Designing a nanobody against a DUF503 domain protein

A tryptophan, with its broad indole ring, stands on a helix of the target, a DUF503 domain-containing protein from an Acidimicrobiia bacterium. Charged helix residues and neighboring strands complete the site.

The target sequence is: MAALILDVRLPGCRSLKDKRSVLRPILERLQHRFEVSVAEVDHQDLWQRAGLGVAAVSSSTAVLERLLDDVERYVWAQADIEVIEARRRWLEAD

The starting nanobody, which cannot be docked with confidence, is: DVQLVESGGGLVQPGGSLRLSCAASESIFSNFYWAWYRQGPGEQRELVAVIGTLGLTKYADSVKGRFTISRDNAKNMVYLLMSNLRPEDTAVYYCNRYMGEPWGQGTQVTVSS

Predicted complex (target, then binder):
């Protein structure tokens, strides 16, 4: 299994309500387009910052790498957020 | 602490080329998005180019088609290849993590006929 943590900025947000309005559609589209679980996992109290957590499972490391690459590209392309860091964590089943 | 060393600047004629280098002392260099910024005399620092972890790039409209940002994760290096330089490209150029601090000393680029 694998996880992708995206540290993002939301420069147009002026409240937590604005932040939720920007993030909610993005998280929903990620779930609908990709075989992943997603959530905001850090910086929940900051208007202009979010940590997005993405998790996926597969028997193939290559499938996971491709899937996480596709998710990162999708988030990169969104006009209302700016990706500043991407980290990957891998956990292998024994 | 991040330490940033920019180099490769100089005096060049209009239409010329330069390649800027940035050495970053960053233990998780490969996790970050990296960027080049520039600051002209009496101006605010502005974003020139960004490169993400997957190699995707964005450029300011004023430099699109002329500048190319790249990165070498094995060497912790970021580069900016500048082609077809114009006098308005004259500035001190800085590298940093995208949206990051602190700043290095920068490298001066002067384009003059």
């Amino acid at each position: 299994m694998a996880a992708l943590i995206l540290d993002v900025r939301l420069p147009g947000c002026r409240s937590l309500k604005d932040k939720r309005s920007v993030l909610r559609p993005i998280l929903e589209r990620l779930q609908h387009r990709f075989e992943v679980s997603v959530a905001e996992v850090d910086h929940q109290d900051l208007w202009q910052r979010a940590g997005l957590g993405v998790a996926a499972v597969s028997s193939s490391t290559a499938v996971l790498e491709r899937l996480l690459d596709d998710v990162e590209r999708y988030v990169w392309a969104q006009a209302d957020i700016e990706v500043i860091e991407a980290r990957r964590r891998w956990l292998e089943a024994d | 602490d991040v330490q940033l060393v920019e180099s490769g600047g100089g005096l060049v004629q209009p239409g010329g080329s330069l390649r800027l280098s940035c050495a970053a002392s960053e233990s998780i260099f490969s996790n970050f998005y990296w960027a080049w910024y520039r600051q002209g005399p009496g101006e605010q620092r502005e974003l020139v180019a960004v490169i993400g972890t997957l190699g995707l790039t964005k450029y300011a409209d004023s430099v699109k088609g002329r500048f190319t940002i790249s990165r070498d994760n094995a060497k912790n290096m970021v580069y900016l290849l500048m082609s077809n330089l114009r006098p308005e490209d004259t500035a001190v150029y800085y590298c940093n993590r995208y949206m990051g601090e602190p700043w290095g000393q920068g490298t001066q680029v002067t384009v003059s006929s």

All structures and binding effects here are computed predictions, not measurements. Numbering runs sequentially along each chain, without an antibody scheme. Mutations are always in the binder, and each candidate is compared with the template, the best design so far.

Could Y33->I + L56->D give the binder a tighter hold on the target? Yes, a far tighter hold is predicted, and this becomes the template. In CDR1, I33 nestles against the target's W76, V83 and I84, and its backbone hydrogen-bonds to that of I84. In CDR2, D56 lies against target W76 and forms a salt bridge with R73. Hydrophobic contact and charge pairing plausibly help, but their contributions cannot be separated.

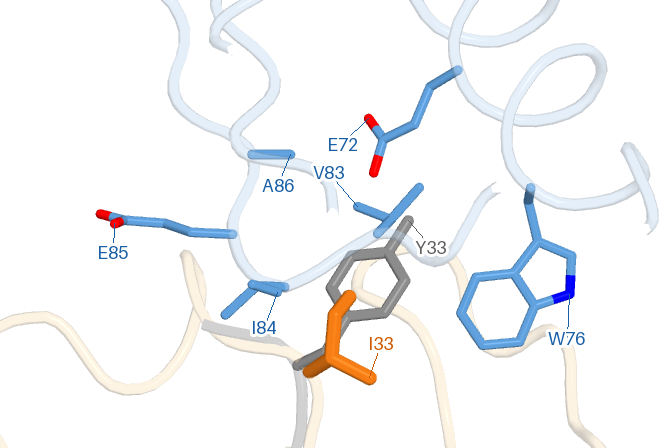
Y33->I near target W76, V83 and I84, with the old side chain gray, the new one orange and target residues blue. Each close-up shows one of several predicted models, with close polar atoms joined by dashes; the text counts only contacts that most of the models share.

Is I51->Y + G52->F + K58->Y likely to be harmful to binding? Yes, likely very harmful, with no reliable docking. These CDR2 positions surround the target's W76: I51 and G52 graze it, while K58 rests against it and hydrogen-bonds to its backbone. Three aromatic rings may crowd this space.

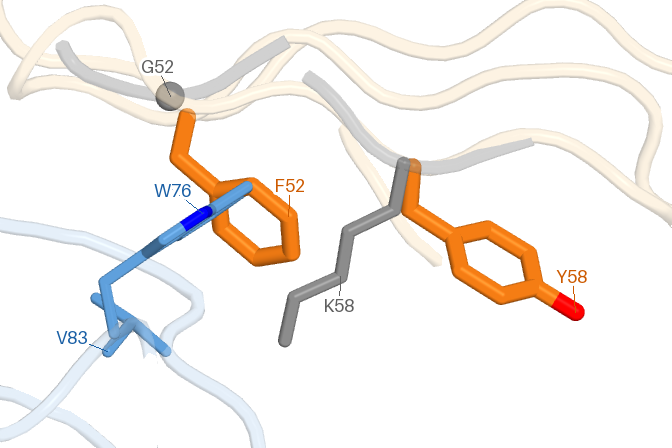
K58->Y and G52->F, laid onto the template's pose near target W76 and V83.

By best estimate, does I33->P + L54->V + D56->W strengthen, weaken or preserve binding? It weakens it greatly, by this estimate, leaving the placement uncertain. Proline lacks a backbone NH, which could disrupt pairing with target I84, and tryptophan cannot form the salt bridge to R73. Valine also shortens CDR2's L54, which lies along target D69, E72 and R73.

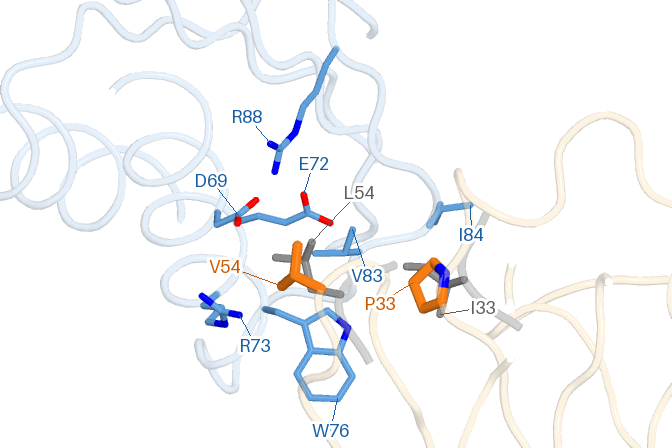
I33->P and L54->V near target D69, E72, R73, W76 and I84.

Might the N31->V + L54->F variant be expected to bind more poorly? Yes, much poorer binding is expected, and no trustworthy complex emerges. In the template, CDR1's N31 touches target R87 and makes a backbone hydrogen bond with A86. Branched valine might distort that stretch, or phenylalanine might fit the helix poorly.

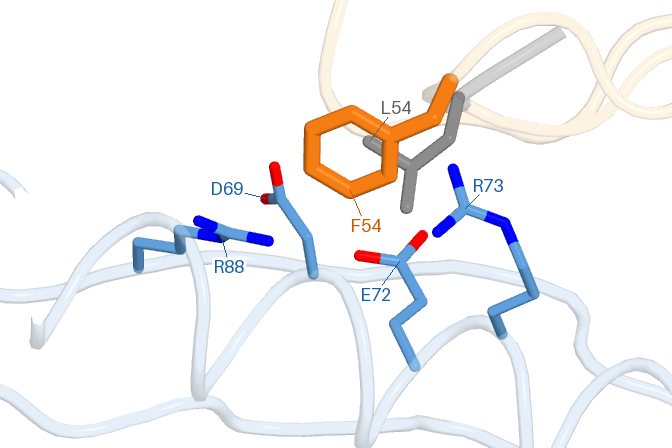
L54->F near target D69, E72, R73 and R88.

Could I28->N + Y98->I + M99->D tighten the hold? Yes, the modelled hold is tighter, and all three carry into the new template. Position 28 in CDR1 loses a faint contact with target E85. In CDR3, position 98 trades packing and a hydrogen bond with target E82 for contact with I84, while position 99 keeps touching R9 and adds I84. Better coverage of that hydrophobic side chain may explain the gain.

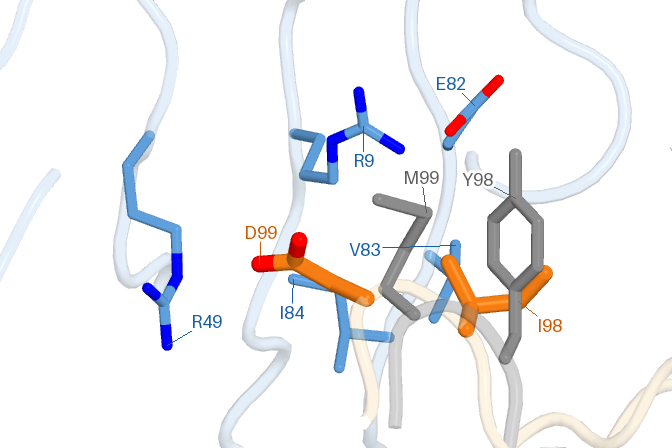
Y98->I and M99->D near target R9, E82 and I84.

Is I33->H + T57->P + D99->N likely to harm binding? Yes, it is likely harmful. H33 keeps the backbone pairing and adds a hydrogen bond to the backbone of target V83, but no longer packs with I84. CDR2's P57 and CDR3's N99 retain their predecessors' contacts, while binder L54 loses its backbone hydrogen bond to target R73. Reduced hydrophobic contact is one possible cause.

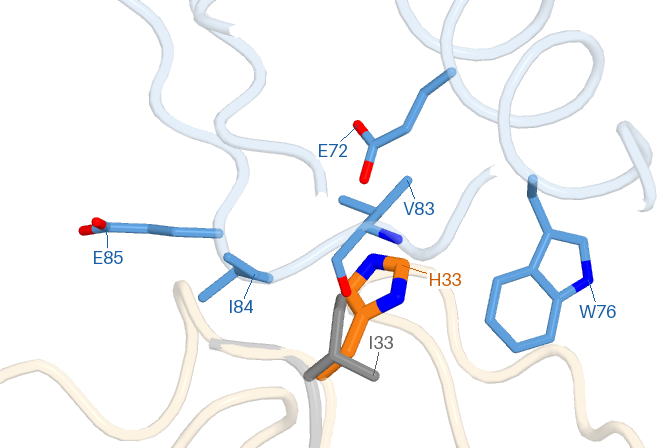
I33->H near target W76, V83 and I84.

What is the best estimate for I51->F + I98->F? Binding weakens sharply, by this estimate, and the docking becomes unreliable. I51 only brushes the target's W76, so a ring there may disturb the nanobody's own packing. F98 may also suit target I84 less well than isoleucine does.

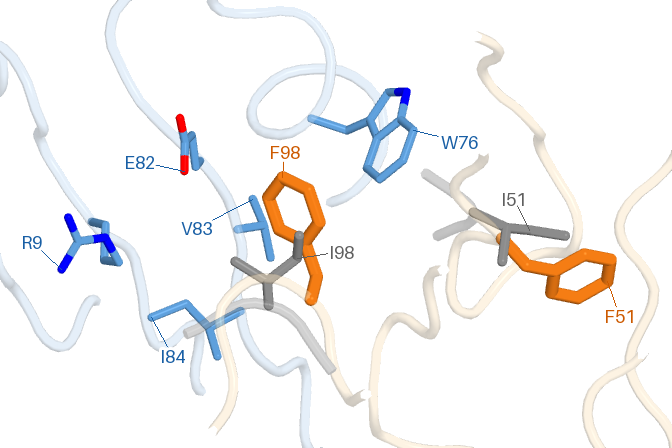
I98->F and I51->F near target W76, E82 and I84.

Might F32->E + L54->V + I98->R be expected to bind more poorly? Yes, far poorer binding is expected, with no dependable placement. CDR1's F32 normally leans on target E85, which could repel a glutamate. The candidate also shortens L54 at the helix and puts a charge where I98 meets target I84.

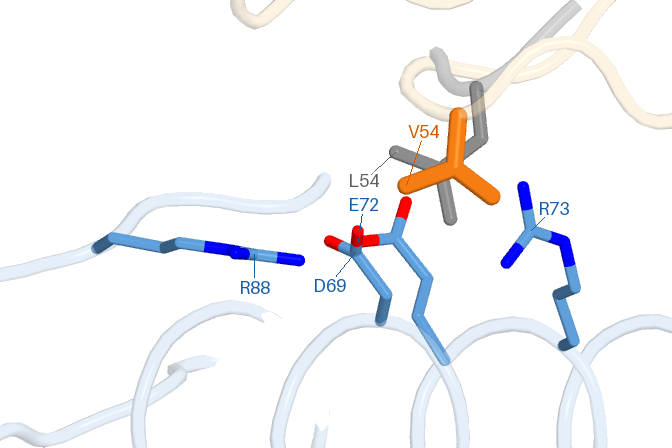
L54->V near target D69, E72 and R73.

Could N31->G + F32->I + I51->V give a tighter hold? No, a far looser hold is predicted. G31 keeps the backbone bond to target A86 but loses R87, and binder D99 loses target I84. I32 still meets target E85, and V51 still grazes W76. Binder N28 and R97 even gain polar bonds to target E85, so the contacts hardly explain the size of the drop.

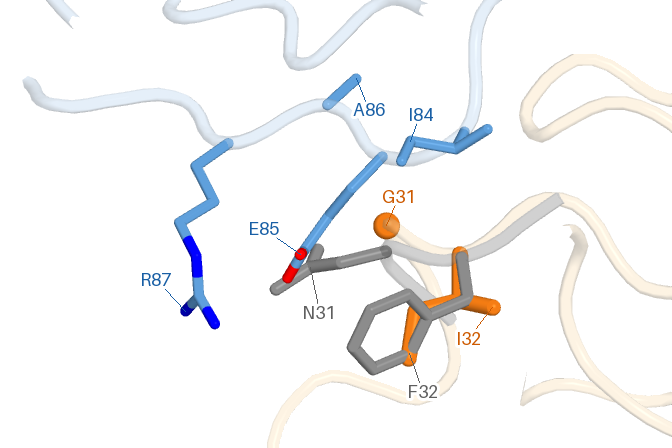
N31->G and F32->I near target E85, A86 and R87.

Is F32->E + D99->S likely to harm binding? Yes, harm is likely. E32 brings a negative charge close to target E85, and little S99 gives up packing with R9 and I84. Binder S99 and I98 gain backbone hydrogen bonds to target R9, and N28 bonds to E85, but these apparently do not compensate.

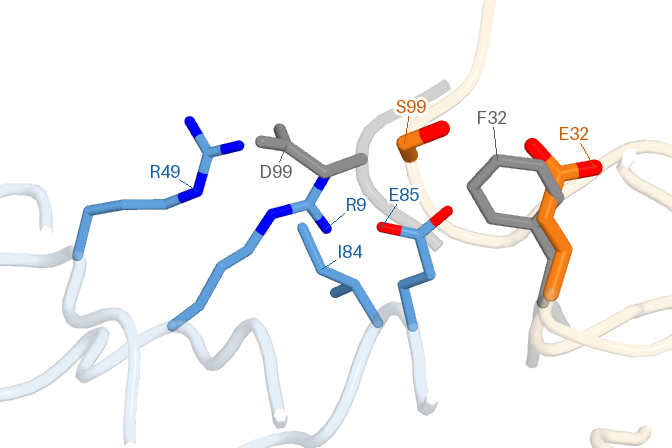
D99->S and F32->E near target R9, I84 and E85.

Does F32->K + I51->Y strengthen, weaken or preserve estimated binding? It weakens it greatly, by this estimate. K32 stays against target E85 and adds a salt bridge, while Y51 only skims W76 and binder I98 loses target I84. An attractive charge pair does not guarantee improvement, although the tyrosine could be responsible here.

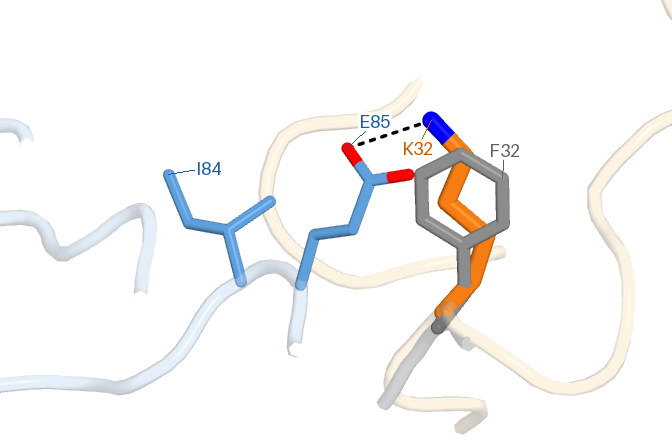
F32->K near target I84 and E85.

Might I51->R + L54->F be expected to bind more poorly? Yes, much poorer binding is expected, without a credible docking. Position 51 usually faces a nanobody's core, where arginine would be costly, and phenylalanine again replaces the leucine along target D69, E72 and R73. Either could unsettle CDR2.

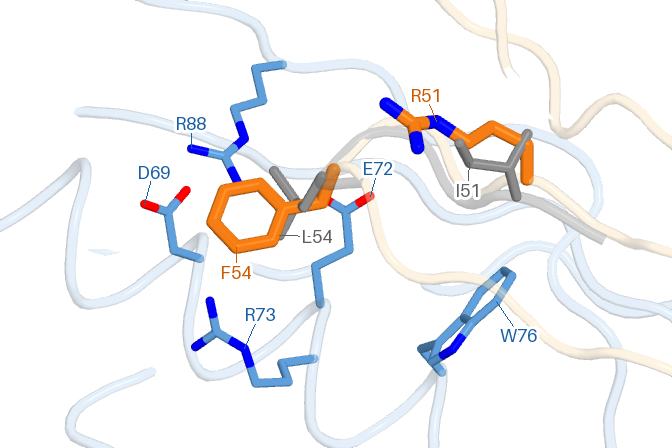
L54->F and I51->R near target D69, E72, R73 and W76.

Could I33->Y + D99->M + E101->G give a tighter hold? Yes, the computed hold is tighter, making this the template. The restored Y33 keeps isoleucine's contacts and adds a hydrogen bond to target E72, within reach of its hydroxyl. The restored M99 touches target R49 as well as R9 and I84. CDR3's position 101 makes no lasting contact before or after, and binder L54 loses its backbone bond to target R73. The longer reach at 33 and 99 may account for the gain.

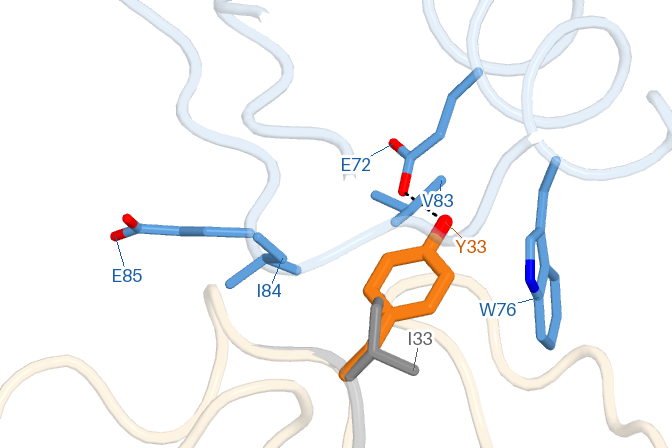
I33->Y near target E72, W76, V83 and I84.

Is V50->L + D56->M likely to harm binding? Yes, likely severely. Both CDR2 positions remain against the target's W76, but M56 touches R73 without aspartate's salt bridge. That loss is a plausible cause, and the larger L50 may also fit less comfortably.

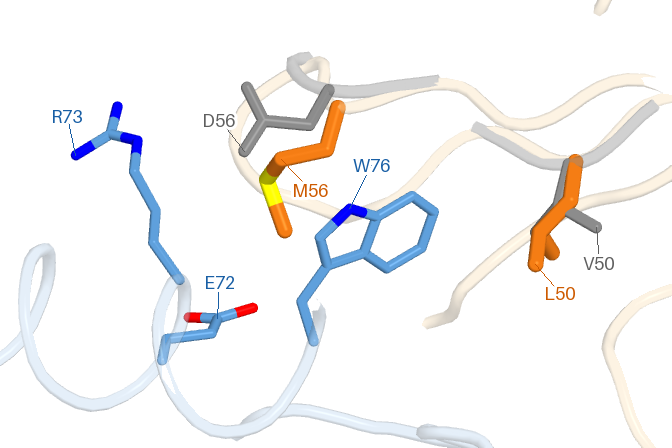
D56->M and V50->L near target R73 and W76.

How is G55->N + D56->L + M99->N estimated to affect binding? It weakens it, by this estimate. L56 preserves contact with target R73 and W76 but cannot pair charges, and the shorter N99 no longer reaches R49. CDR2's position 55 stays clear of the target with either residue.

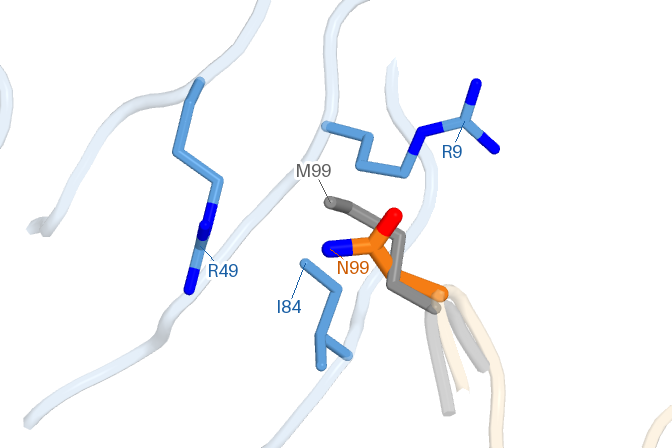
M99->N near target R9, R49 and I84.

Might F32->Y + Y33->K + L54->I be expected to bind more poorly? Yes, far poorer binding is expected, and the binder cannot be placed reliably. Lysine puts a charge where Y33 meets the target's hydrophobic W76, V83 and I84. The subtler changes, a hydroxyl at 32 and earlier branching at 54, may also contribute.

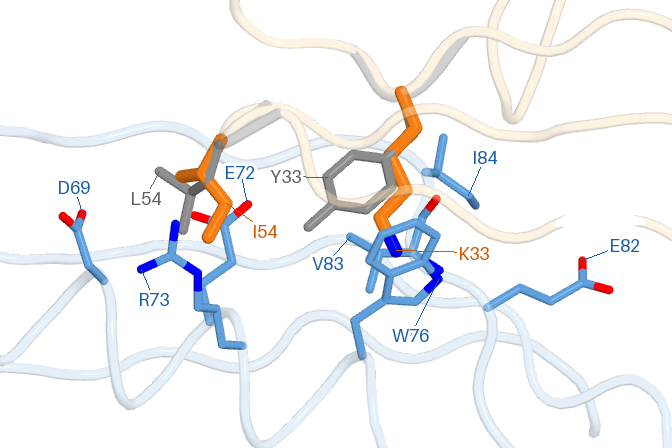
Y33->K and L54->I, laid onto the template's pose near target E72, R73, W76 and I84.

Could D56->L + I98->R + M99->N give a tighter hold? No, a looser hold is predicted. L56 forfeits the salt bridge to target R73. R98 still touches target I84 and pairs with E82, but approaches the like-charged R9. N99 abandons target R9, R49 and I84 for a hydrogen bond with E85, which binder N31 stops touching. The new polar bonds seem not to repay the losses.

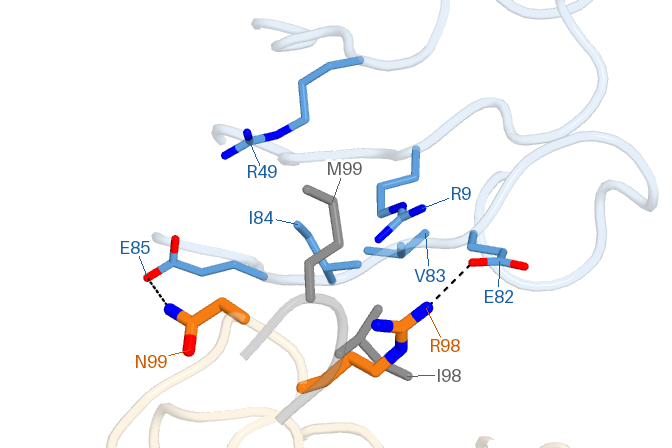
I98->R and M99->N near target R9, E82, I84 and E85.

The best design overall is the last template, with a confidently modelled interface and far better predicted binding than the start. Its net changes are I28->N + L56->D + Y98->I + E101->G, and its sequence is: DVQLVESGGGLVQPGGSLRLSCAASESNFSNFYWAWYRQGPGEQRELVAVIGTLGDTKYADSVKGRFTISRDNAKNMVYLLMSNLRPEDTAVYYCNRIMGGPWGQGTQVTVSS

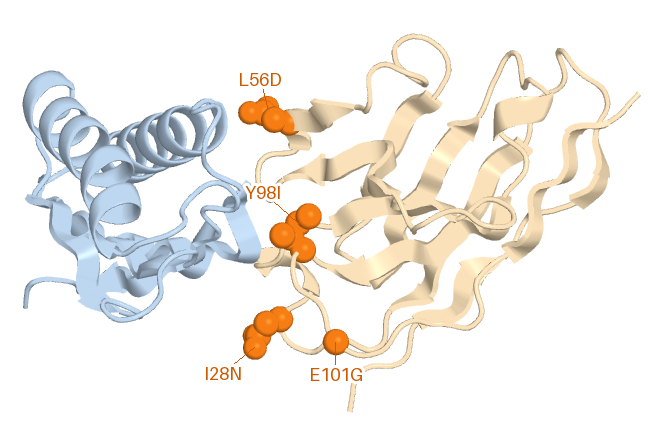
The final complex, with the target pale blue, the binder pale orange and side chains that differ from the start as orange spheres.

The predictions favor a binder that surrounds the target's W76 and pairs with the neighboring strand. In CDR1, N31 and Y33 make backbone bonds to target A86 and I84, while F32 covers E85. Position 33 suits a side chain with ample hydrophobic surface: isoleucine serves, and tyrosine also reaches target E72.

In CDR2, the predictions favor compact V50 and long K58 against target W76, T53 hydrogen-bonding to E72, leucine at 54 along the helix, and aspartate at 56 opposite R73. In CDR3, they favor isoleucine at 98 against target I84 and a long, flexible methionine at 99 spanning R9, R49 and I84.

They disfavor replacing binder F32, I51, L54 or D56, putting proline or lysine at 33, and trading contact with target I84 for extra polar bonds. Because every candidate combines mutations, these preferences are inferred from patterns, and none is an isolated effect.